The target is a bacterial DUF2493 domain protein.

Target sequence: MIRCIVAGGRDFDDWPLMKRKLDAIFANQEMVEIVSGGAAGADSLGERYAEERSWPIRRFPADWQNLGQRAGPLRNAQMAAYATHLVAFPGGKGTADMLRQARERGLTIRQIRRSSSTT

Starting minibinder sequence: SLEELLKLAKKYADFFAKKAKKGAFDFEKRIIDLKEELNASNEGLIFYYKKHEKGMLELIEFFKKEGMTETAEEQKNQLEKDKKFFIKFLKENN

This is the structural model for those sequences.
Amino acid sequence: MIRCIVAGGRDFDDWPLMKRKLDAIFANQEMVEIVSGGAAGADSLGERYAEERSWPIRRFPADWQNLGQRAGPLRNAQMAAYATHLVAFPGGKGTADMLRQARERGLTIRQIRRSSSTT
Amino acid sequence: SLEELLKLAKKYADFFAKKAKKGAFDFEKRIIDLKEELNASNEGLIFYYKKHEKGMLELIEFFKKEGMTETAEEQKNQLEKDKKFFIKFLKENN
């Protein structure tokens, strides 16, 4: 079974884009476990995607209180060790760290780019 | 003394817990907040930096042990940026 991290910025709010991309990526899947970092933005929308389909959710919240500066990278390490796939939406340094860790662990990765706005 | 350092560590932890929102850690903002909002002394700021440095060195070693060399190197680069900021910050606020 696919265990897929859905990651992106804490300010990512484009539900139509997320739904469209995940529908396409998972078109042949009856069930996917969505792996969430528990943050706002892309993480929350990924959980919504799973909830609407009654798909399982596995959460790895960052332990900011006890781990401070190490919380994010260590939470991402837990997710990269657990998951099989990553779909990354636009984000910042935390999303870049998630991508780097997924790459180094050999996850199947799909990176979603921002729509072109050159017109 | 050790007792004084433990009280300081708790004071800073409580301060940041009150300010915390769901979100990323930002070392530079935390240093600025300690100076501006808690009026932290240079000794307090150095204490906080050394805790930060120790945690980052442990994180780097963890990733090296896991064979995640690119991730370890990125954390090392971040620690070097934090150190450069901190040294400059102390000079400008002395």
């Amino acid at each position: 079974m696919i265990r897929c991290i859905v990651a992106g910025g804490r300010d990512f709010d484009d539900w139509p884009l997320m739904k469209r991309k995940l529908d396409a990526i998972f078109a042949n899947q009856e069930m996917v476990e969505i792996v969430s970092g528990g943050a706002a933005g892309a993480d929350s929308l990924g959980e919504r995607y799973a909830e609407e389909r009654s798909w399982p959710i596995r959460r790895f919240p960052a332990d900011w209180q006890n781990l401070g500066q190490r919380a994010g990278p260590l939470r991402n390490a837990q997710m990269a060790a657990y998951a099989t796939h990553l779909v990354a939406f636009p984000g910042g340094k935390g999303t870049a760290d998630m991508l780097r860790q997924a790459r180094e662990r050999g996850l199947t990765i799909r990176q979603i780019r921002r729509s072109s706005s050159t017109t | 003394s050790l007792e004084e350092l433990l009280k300081l560590a708790k004071k800073y932890a409580d301060f940041f817990a009150k300010k915390a929102k769901k979100g990323a850690f930002d070392f530079e903002k935390r240093i600025i907040d300690l100076k501006e909002e808690l009026n932290a002394s240079n000794e307090g700021l150095i204490f906080y930096y050394k805790k930060h440095e120790k945690g980052m060195l442990e994180l780097i070693e963890f990733f090296k042990k896991e064979g995640m060399t690119e991730t370890a190197e990125e954390q090392k680069n971040q620690l070097e940026k934090d150190k450069k900021f901190f040294i400059k910050f102390l000079k400008e606020n002395n």

Every structure and binding outcome described here was computed, not measured.

## Design 1

The binder received tyrosine in place of Leu59 and phenylalanine in place of Gln75. Leu59, in helix 3, had rested against target Arg70, Pro73 and Leu74, while Gln75, in helix 4, had touched that same proline. Predicted binding was far weaker, and no reliable complex emerged. One of the rings may have been too bulky for its site. The starting sequence remained the working design.

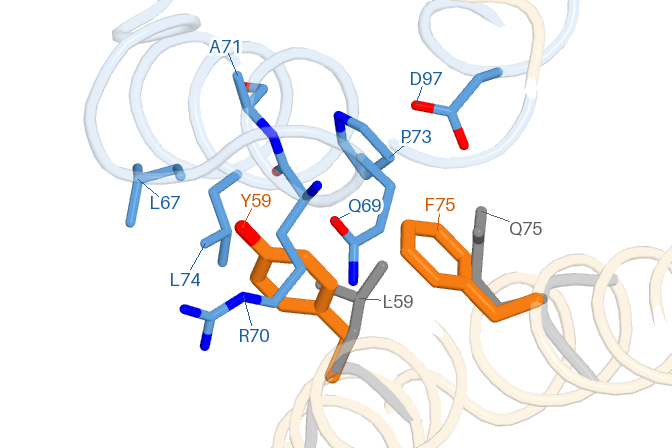
Tyrosine in place of Leu59 and phenylalanine in place of Gln75, overlaid on the starting pose near target Arg70, Pro73 and Leu74, with old side chains gray, new ones orange and target residues blue. Here and below, any dashes link polar atoms that lie close in one sampled model; the text follows the consensus of the predictions, so the two can differ.

## Design 2

Helix 4 took phenylalanine in place of Glu74 and tyrosine in place of Gln75, which had contacted target Arg100 and Pro73, respectively. Predicted affinity increased, and this became the working design. Both contacts survived and Tyr75 added a hydrogen bond to target Asp97, although binder Phe25 and Glu70 lost some packing. Aromatic rings plausibly suited the flat face of arginine and the proline ring.

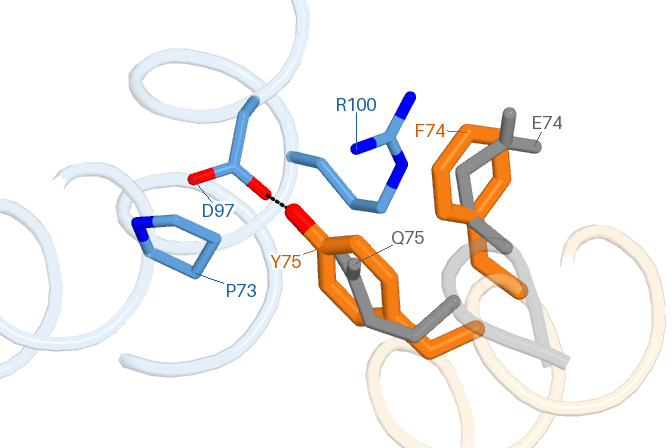
Phenylalanine in place of Glu74 and tyrosine in place of Gln75, with target Pro73, Asp97 and Arg100.

## Design 3

Asparagine was introduced in place of both Glu58, which formed a salt bridge with target Arg70, and Glu70, which lay against the like-charged target Glu104. Predicted binding was essentially unchanged, and neither mutation was kept. Asn58 only grazed the arginine, while Asn70 preserved the packing and a backbone hydrogen bond to Glu104. Losing an attraction may have offset relieving a repulsion, or neither mattered much.

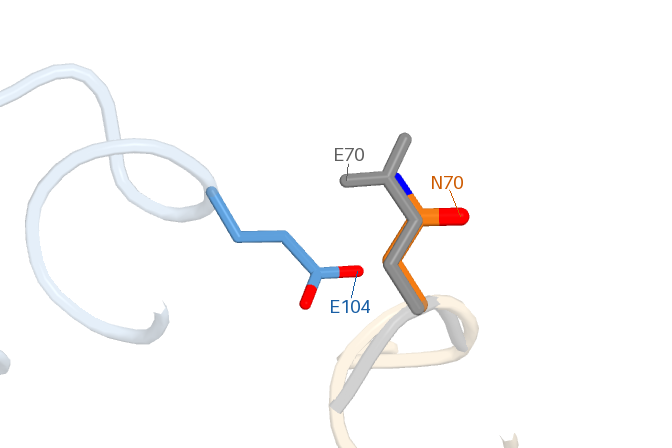
Asparagine in place of Glu70, beside target Glu104.

## Design 4

Two binder loops changed, with glutamate in place of Phe25 and alanine in place of Met68. The phenylalanine had touched target Gln69, and the methionine had spanned target Gln101, Glu104 and Arg105. The design was predicted to bind more weakly and was set aside. Both new residues made only marginal contact. A new salt bridge from binder Asp26 to target Lys93 apparently could not repay the lost packing.

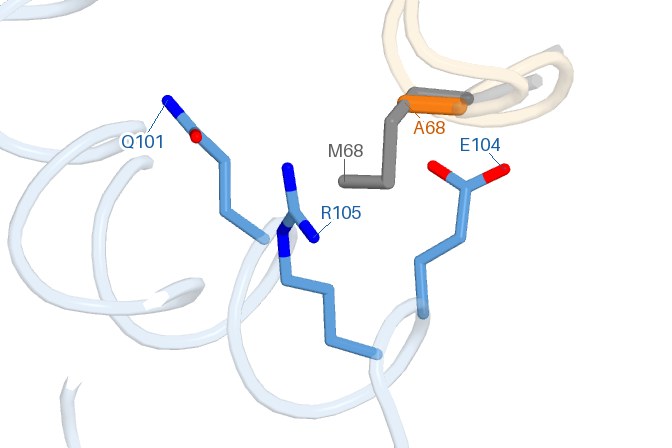
Alanine in place of Met68, with target Gln101, Glu104 and Arg105.

## Design 5

The only mutation was aspartate in place of Thr71, a helix 4 residue that hydrogen-bonded to target Glu104 through both backbone and side chain. This was expected to reduce affinity sharply, and it was rejected. No dependable pose was found. Aspartate probably removed a hydroxyl donor while pressing one negative charge against another.

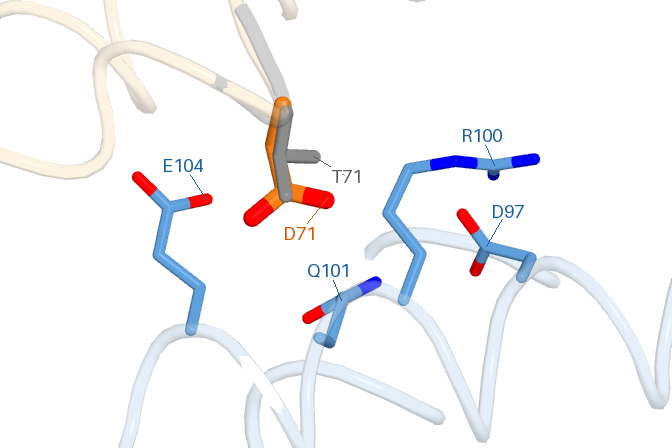
Aspartate in place of Thr71, overlaid on the working design's pose near target Asp97, Arg100, Gln101 and Glu104.

## Design 6

Helix 3 carried threonine in place of His52 and tyrosine in place of Glu66. The histidine had made a backbone hydrogen bond to target Gln69, and the glutamate a salt bridge to target Arg105. Predicted affinity decreased, so the working design stood. Thr52 kept the bond and added packing, whereas Tyr66 found no lasting partner. This pointed tentatively to a poor fit for the ring at position 66.

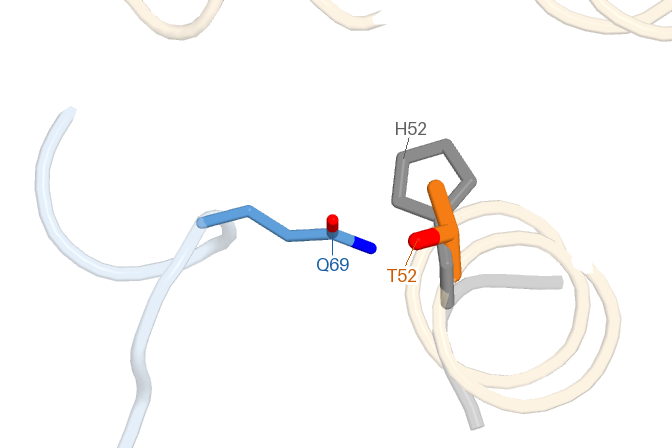
Threonine in place of His52, beside target Gln69.

## Design 7

This design had phenylalanine in place of Leu59, isoleucine in place of Glu66 and leucine in place of Phe74. The original residues had engaged the target around Pro73, at Arg105 and at Arg100, respectively. Predicted binding was much weaker, with no credible complex, and the mutations were dropped. As in design 1, a ring at position 59 may have crowded a site suited to leucine, though neither design tested it alone.

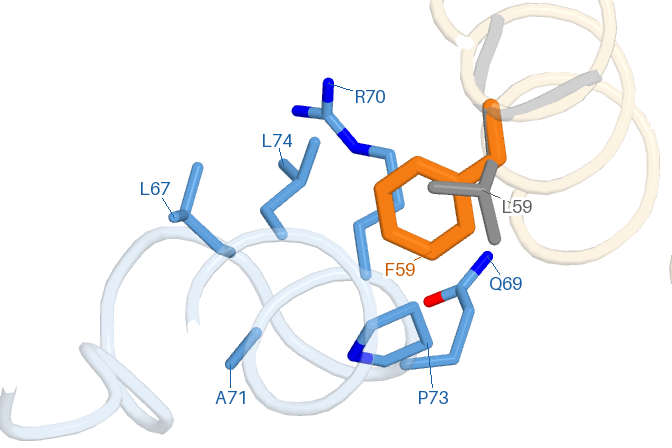
Phenylalanine in place of Leu59, overlaid on the working design's pose near target Arg70, Pro73 and Leu74.

## Design 8

Histidine went in place of Phe25 and threonine in place of Glu66, residues that had contacted target Gln69 and Arg105, respectively. Predicted affinity stayed about level, and the working design was retained. Both contacts faded, as did the backbone bond from binder His52, but binder Asp26 paired with target Lys93 and binder Arg30 reached target Gln69. Neither Phe25 nor the Glu66 salt bridge therefore seemed indispensable.

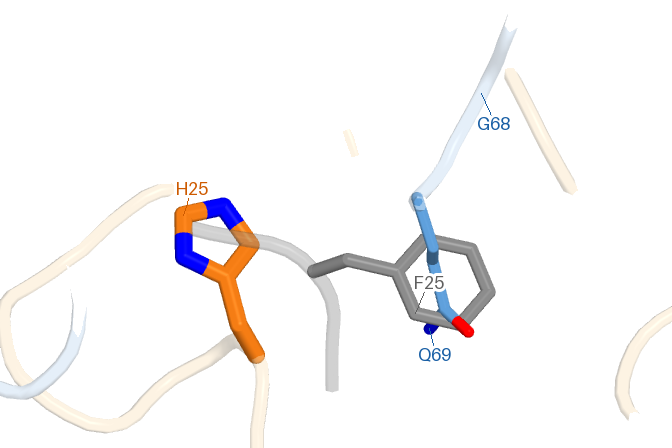
Histidine in place of Phe25, with target Gly68 and Gln69.

## Design 9

The binder took methionine in place of Phe62, tyrosine in place of Phe63 and phenylalanine in place of Met68. The two helix 3 rings had together covered target Pro73, Leu74, Ala77 and Gln101, while Met68 had reached target Gln101, Glu104 and Arg105. Predicted affinity decreased steeply, and the design was discarded. No trustworthy pose remained, perhaps because three neighboring packing residues had changed shape at once.

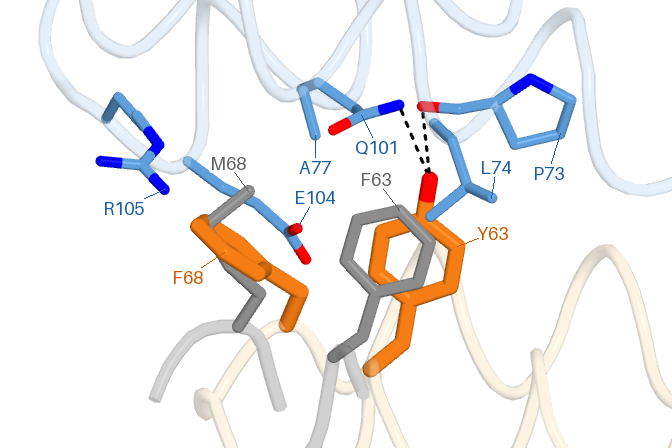
Tyrosine in place of Phe63 and phenylalanine in place of Met68, with target Pro73, Leu74, Ala77, Gln101, Glu104 and Arg105.

## Design 10

The mutations were histidine in place of Ala24, isoleucine in place of Gly55 and valine in place of Phe62. Ala24 had brushed target Arg10, Gly55 had skirted target Gln69 and Arg70, and Phe62 had covered target Leu74 and Ala77. The design was predicted to bind far more weakly and was not kept. Its placement was uncertain, so crowding at the two small positions could not be distinguished from loss of the ring.

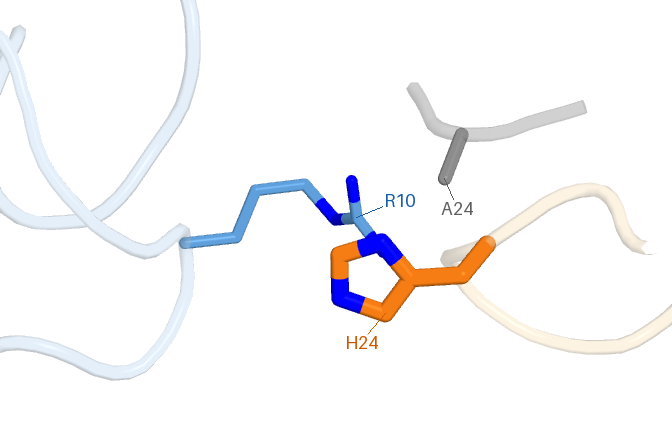
Histidine in place of Ala24, overlaid on the working design's pose near target Arg10.

## Design 11

Here the sole mutation was isoleucine in place of Phe62, the binder ring lying across target Leu74 and Ala77. Predicted binding was weaker, and phenylalanine was retained. Ile62 still touched the leucine but no longer the alanine. Hydrophobic character alone was evidently insufficient, and the shape of the ring probably let it cover both.

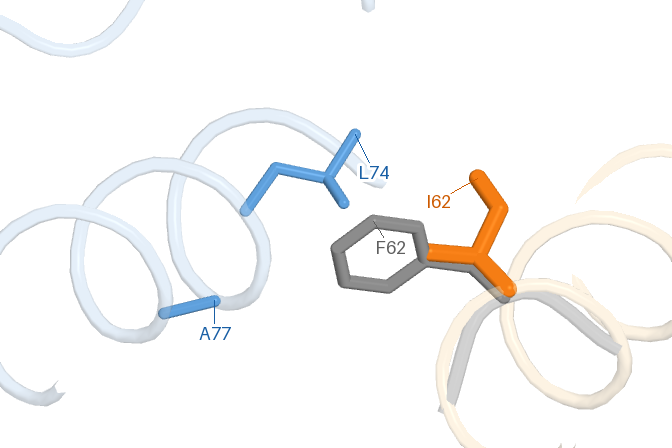
Isoleucine in place of Phe62, with target Leu74 and Ala77.

## Design 12

This design combined methionine in place of Phe62, lysine in place of Glu70 and valine in place of Phe74. The old residues had contacted target Leu74 and Ala77, Glu104, and Arg100, respectively. The combination was expected to reduce affinity and was left behind. Met62 missed target Ala77, and binder Phe63 slipped off target Pro73. Val74 still touched Arg100, but Lys70 formed no salt bridge with Glu104. Poorer packing by helix 3 was a likely cost.

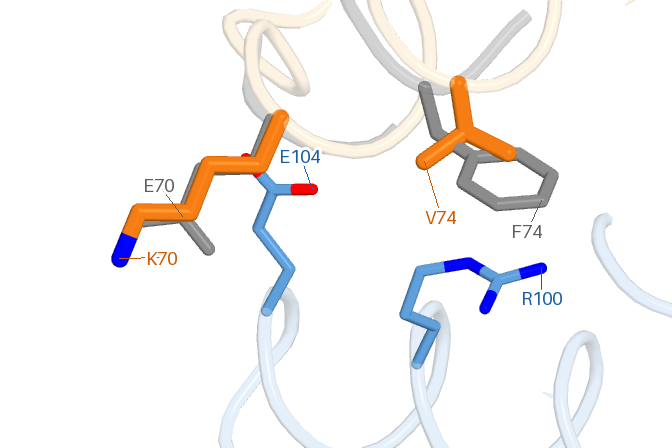
Lysine in place of Glu70 and valine in place of Phe74, with target Arg100 and Glu104.

## Design 13

The binder carried aspartate in place of Phe25, tyrosine in place of Phe62 and alanine in place of Met68. These positions had met the target at Gln69, at Leu74 and Ala77, and around Glu104. Predicted affinity decreased, leaving the working design unchanged. Asp25 and Ala68 scarcely reached the target, and Tyr62 lost target Ala77. Even an added hydroxyl may have been unwelcome on that nonpolar patch, although the other losses could also explain the result.

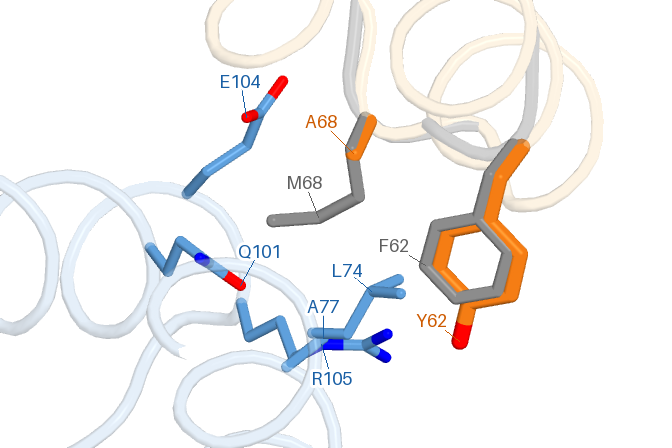
Tyrosine in place of Phe62 and alanine in place of Met68, with target Leu74, Ala77, Gln101, Glu104 and Arg105.

## Design 14

Valine was put in place of Gly23, tryptophan in place of Glu66 and alanine in place of Glu70. The glycine had lightly touched target Arg10, and the glutamates had met target Arg105 and Glu104. Predicted binding was far weaker, and nothing was carried forward. Trp66 traded the salt bridge for packing, while the other two positions kept their contacts. These modest changes did not explain so large a drop, though valine may have strained a loop that needed glycine.

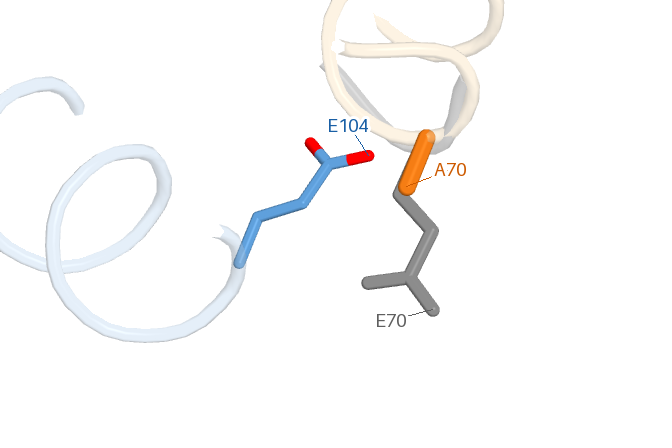
Alanine in place of Glu70, beside target Glu104.

## Design 15

Helix 3 received serine in place of His52, whose backbone bonded to target Gln69, and glutamate in place of Phe63, which sat on target Pro73, Ala77 and Gln101. The pair was expected to reduce affinity greatly and was rejected. Ser52 still hydrogen-bonded to Gln69. Glu63 gave up the packing for a salt bridge with target Arg105, and binder Phe62 lost target Ala77. An ion pair was probably a poor exchange for that nonpolar contact.

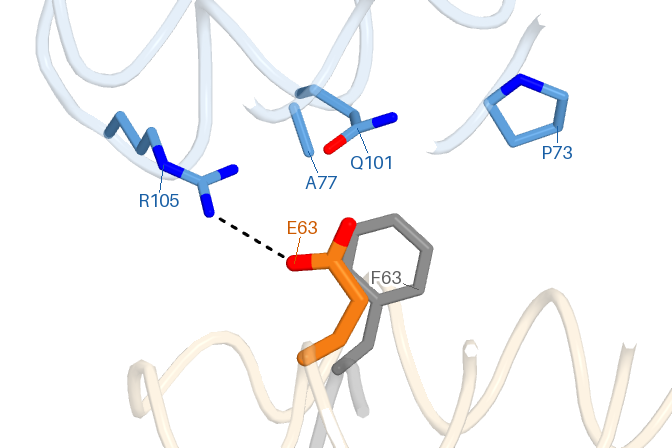
Glutamate in place of Phe63, with target Pro73, Ala77, Gln101 and Arg105.

## Design 16

The mutations were isoleucine in place of Leu6, methionine in place of Arg30 and tryptophan in place of Tyr75. Leu6 in helix 1 and Arg30 in helix 2 had no persistent target contacts, while Tyr75 touched target Pro73 and hydrogen-bonded to target Asp97. The design was predicted to bind more tightly and became the working design.

Trp75 kept the proline contact without the hydrogen bond, Met30 grazed target Gln69, and Ile6 stayed out of contact. Binder Phe25, Asp26 and Thr71 gained contacts with target Trp64, Lys93 and Gln101, respectively. The broader ring may have helped, but no mutation could be credited individually.

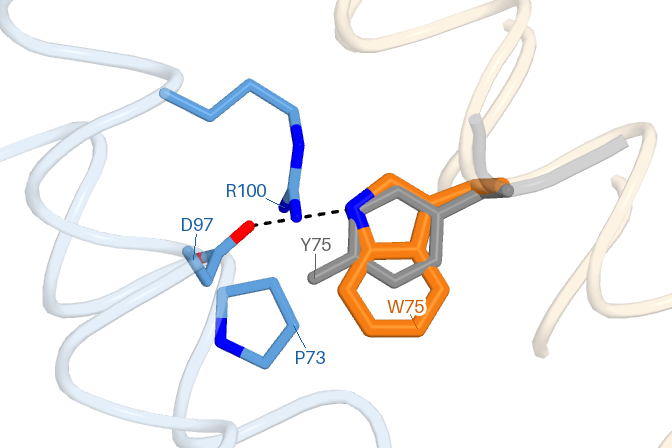
Tryptophan in place of Tyr75, with target Pro73, Asp97 and Arg100.

## Design 17

Helix 2 took alanine in place of Asp33, which had no regular contact with the target. Predicted affinity increased, and the mutation was kept. Ala33 also stayed clear of the target, but helix 1 now engaged it: Asp14 hydrogen-bonded to target Gln65, and Phe16 settled against target Gly68 and Gln69. Binder Phe25 lost its packing and His52 a hydrogen bond. The effect was presumably indirect, perhaps because alanine stabilized helix 2 and shifted its neighbors.

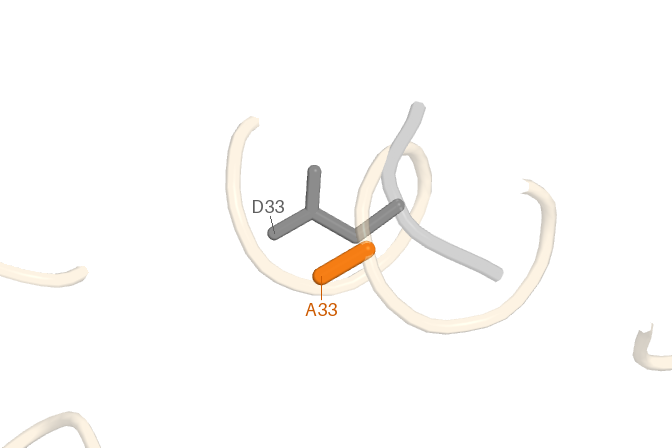
Alanine in place of Asp33, with no target residue near enough to be shown.

## What the predictions favor

Design 17 was the best overall, with a confidently modelled interface and predicted binding far stronger than at the start. It carried Ile6, Met30, Ala33, Phe74 and Trp75.

Final sequence: SLEELIKLAKKYADFFAKKAKKGAFDFEKMIIALKEELNASNEGLIFYYKKHEKGMLELIEFFKKEGMTETAEFWKNQLEKDKKFFIKFLKENN

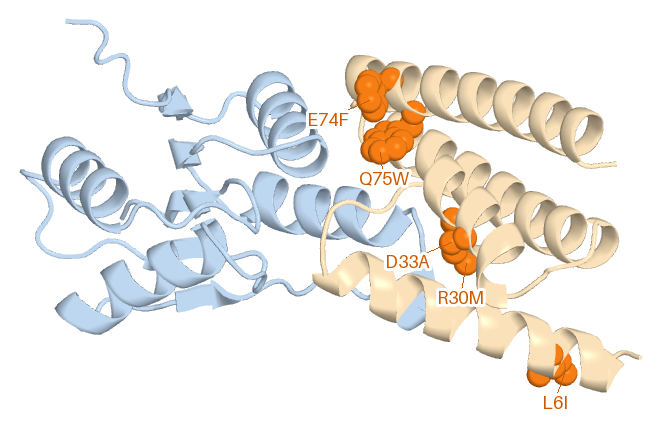
The final complex, with the target pale blue, the binder pale orange and side chains that differ from the start as orange spheres.

The predictions favored a nonpolar center of binder Leu59, Phe62 and Phe63 over target Pro73, Leu74 and Ala77. Beside it, they favored the long side chain of binder Met68 and the hydroxyl of binder Thr71 near target Glu104. Aromatic residues at binder positions 74 and 75 suited target Arg100 and Pro73, and in the final model Trp75 also hydrogen-bonded to target Asp97. Alanine at binder position 33 accompanied a further patch, with helix 1 against target Trp64, Gln65, Gly68 and Gln69. The salt bridges from binder Glu58 and Glu66 appeared more negotiable.

The clearest things to avoid in the binder, each tested alone, were aspartate at position 71 and isoleucine at position 62. Combined mutations also argued, less directly, against rings at 59 or 66, a charge at 63 and a short side chain at 68.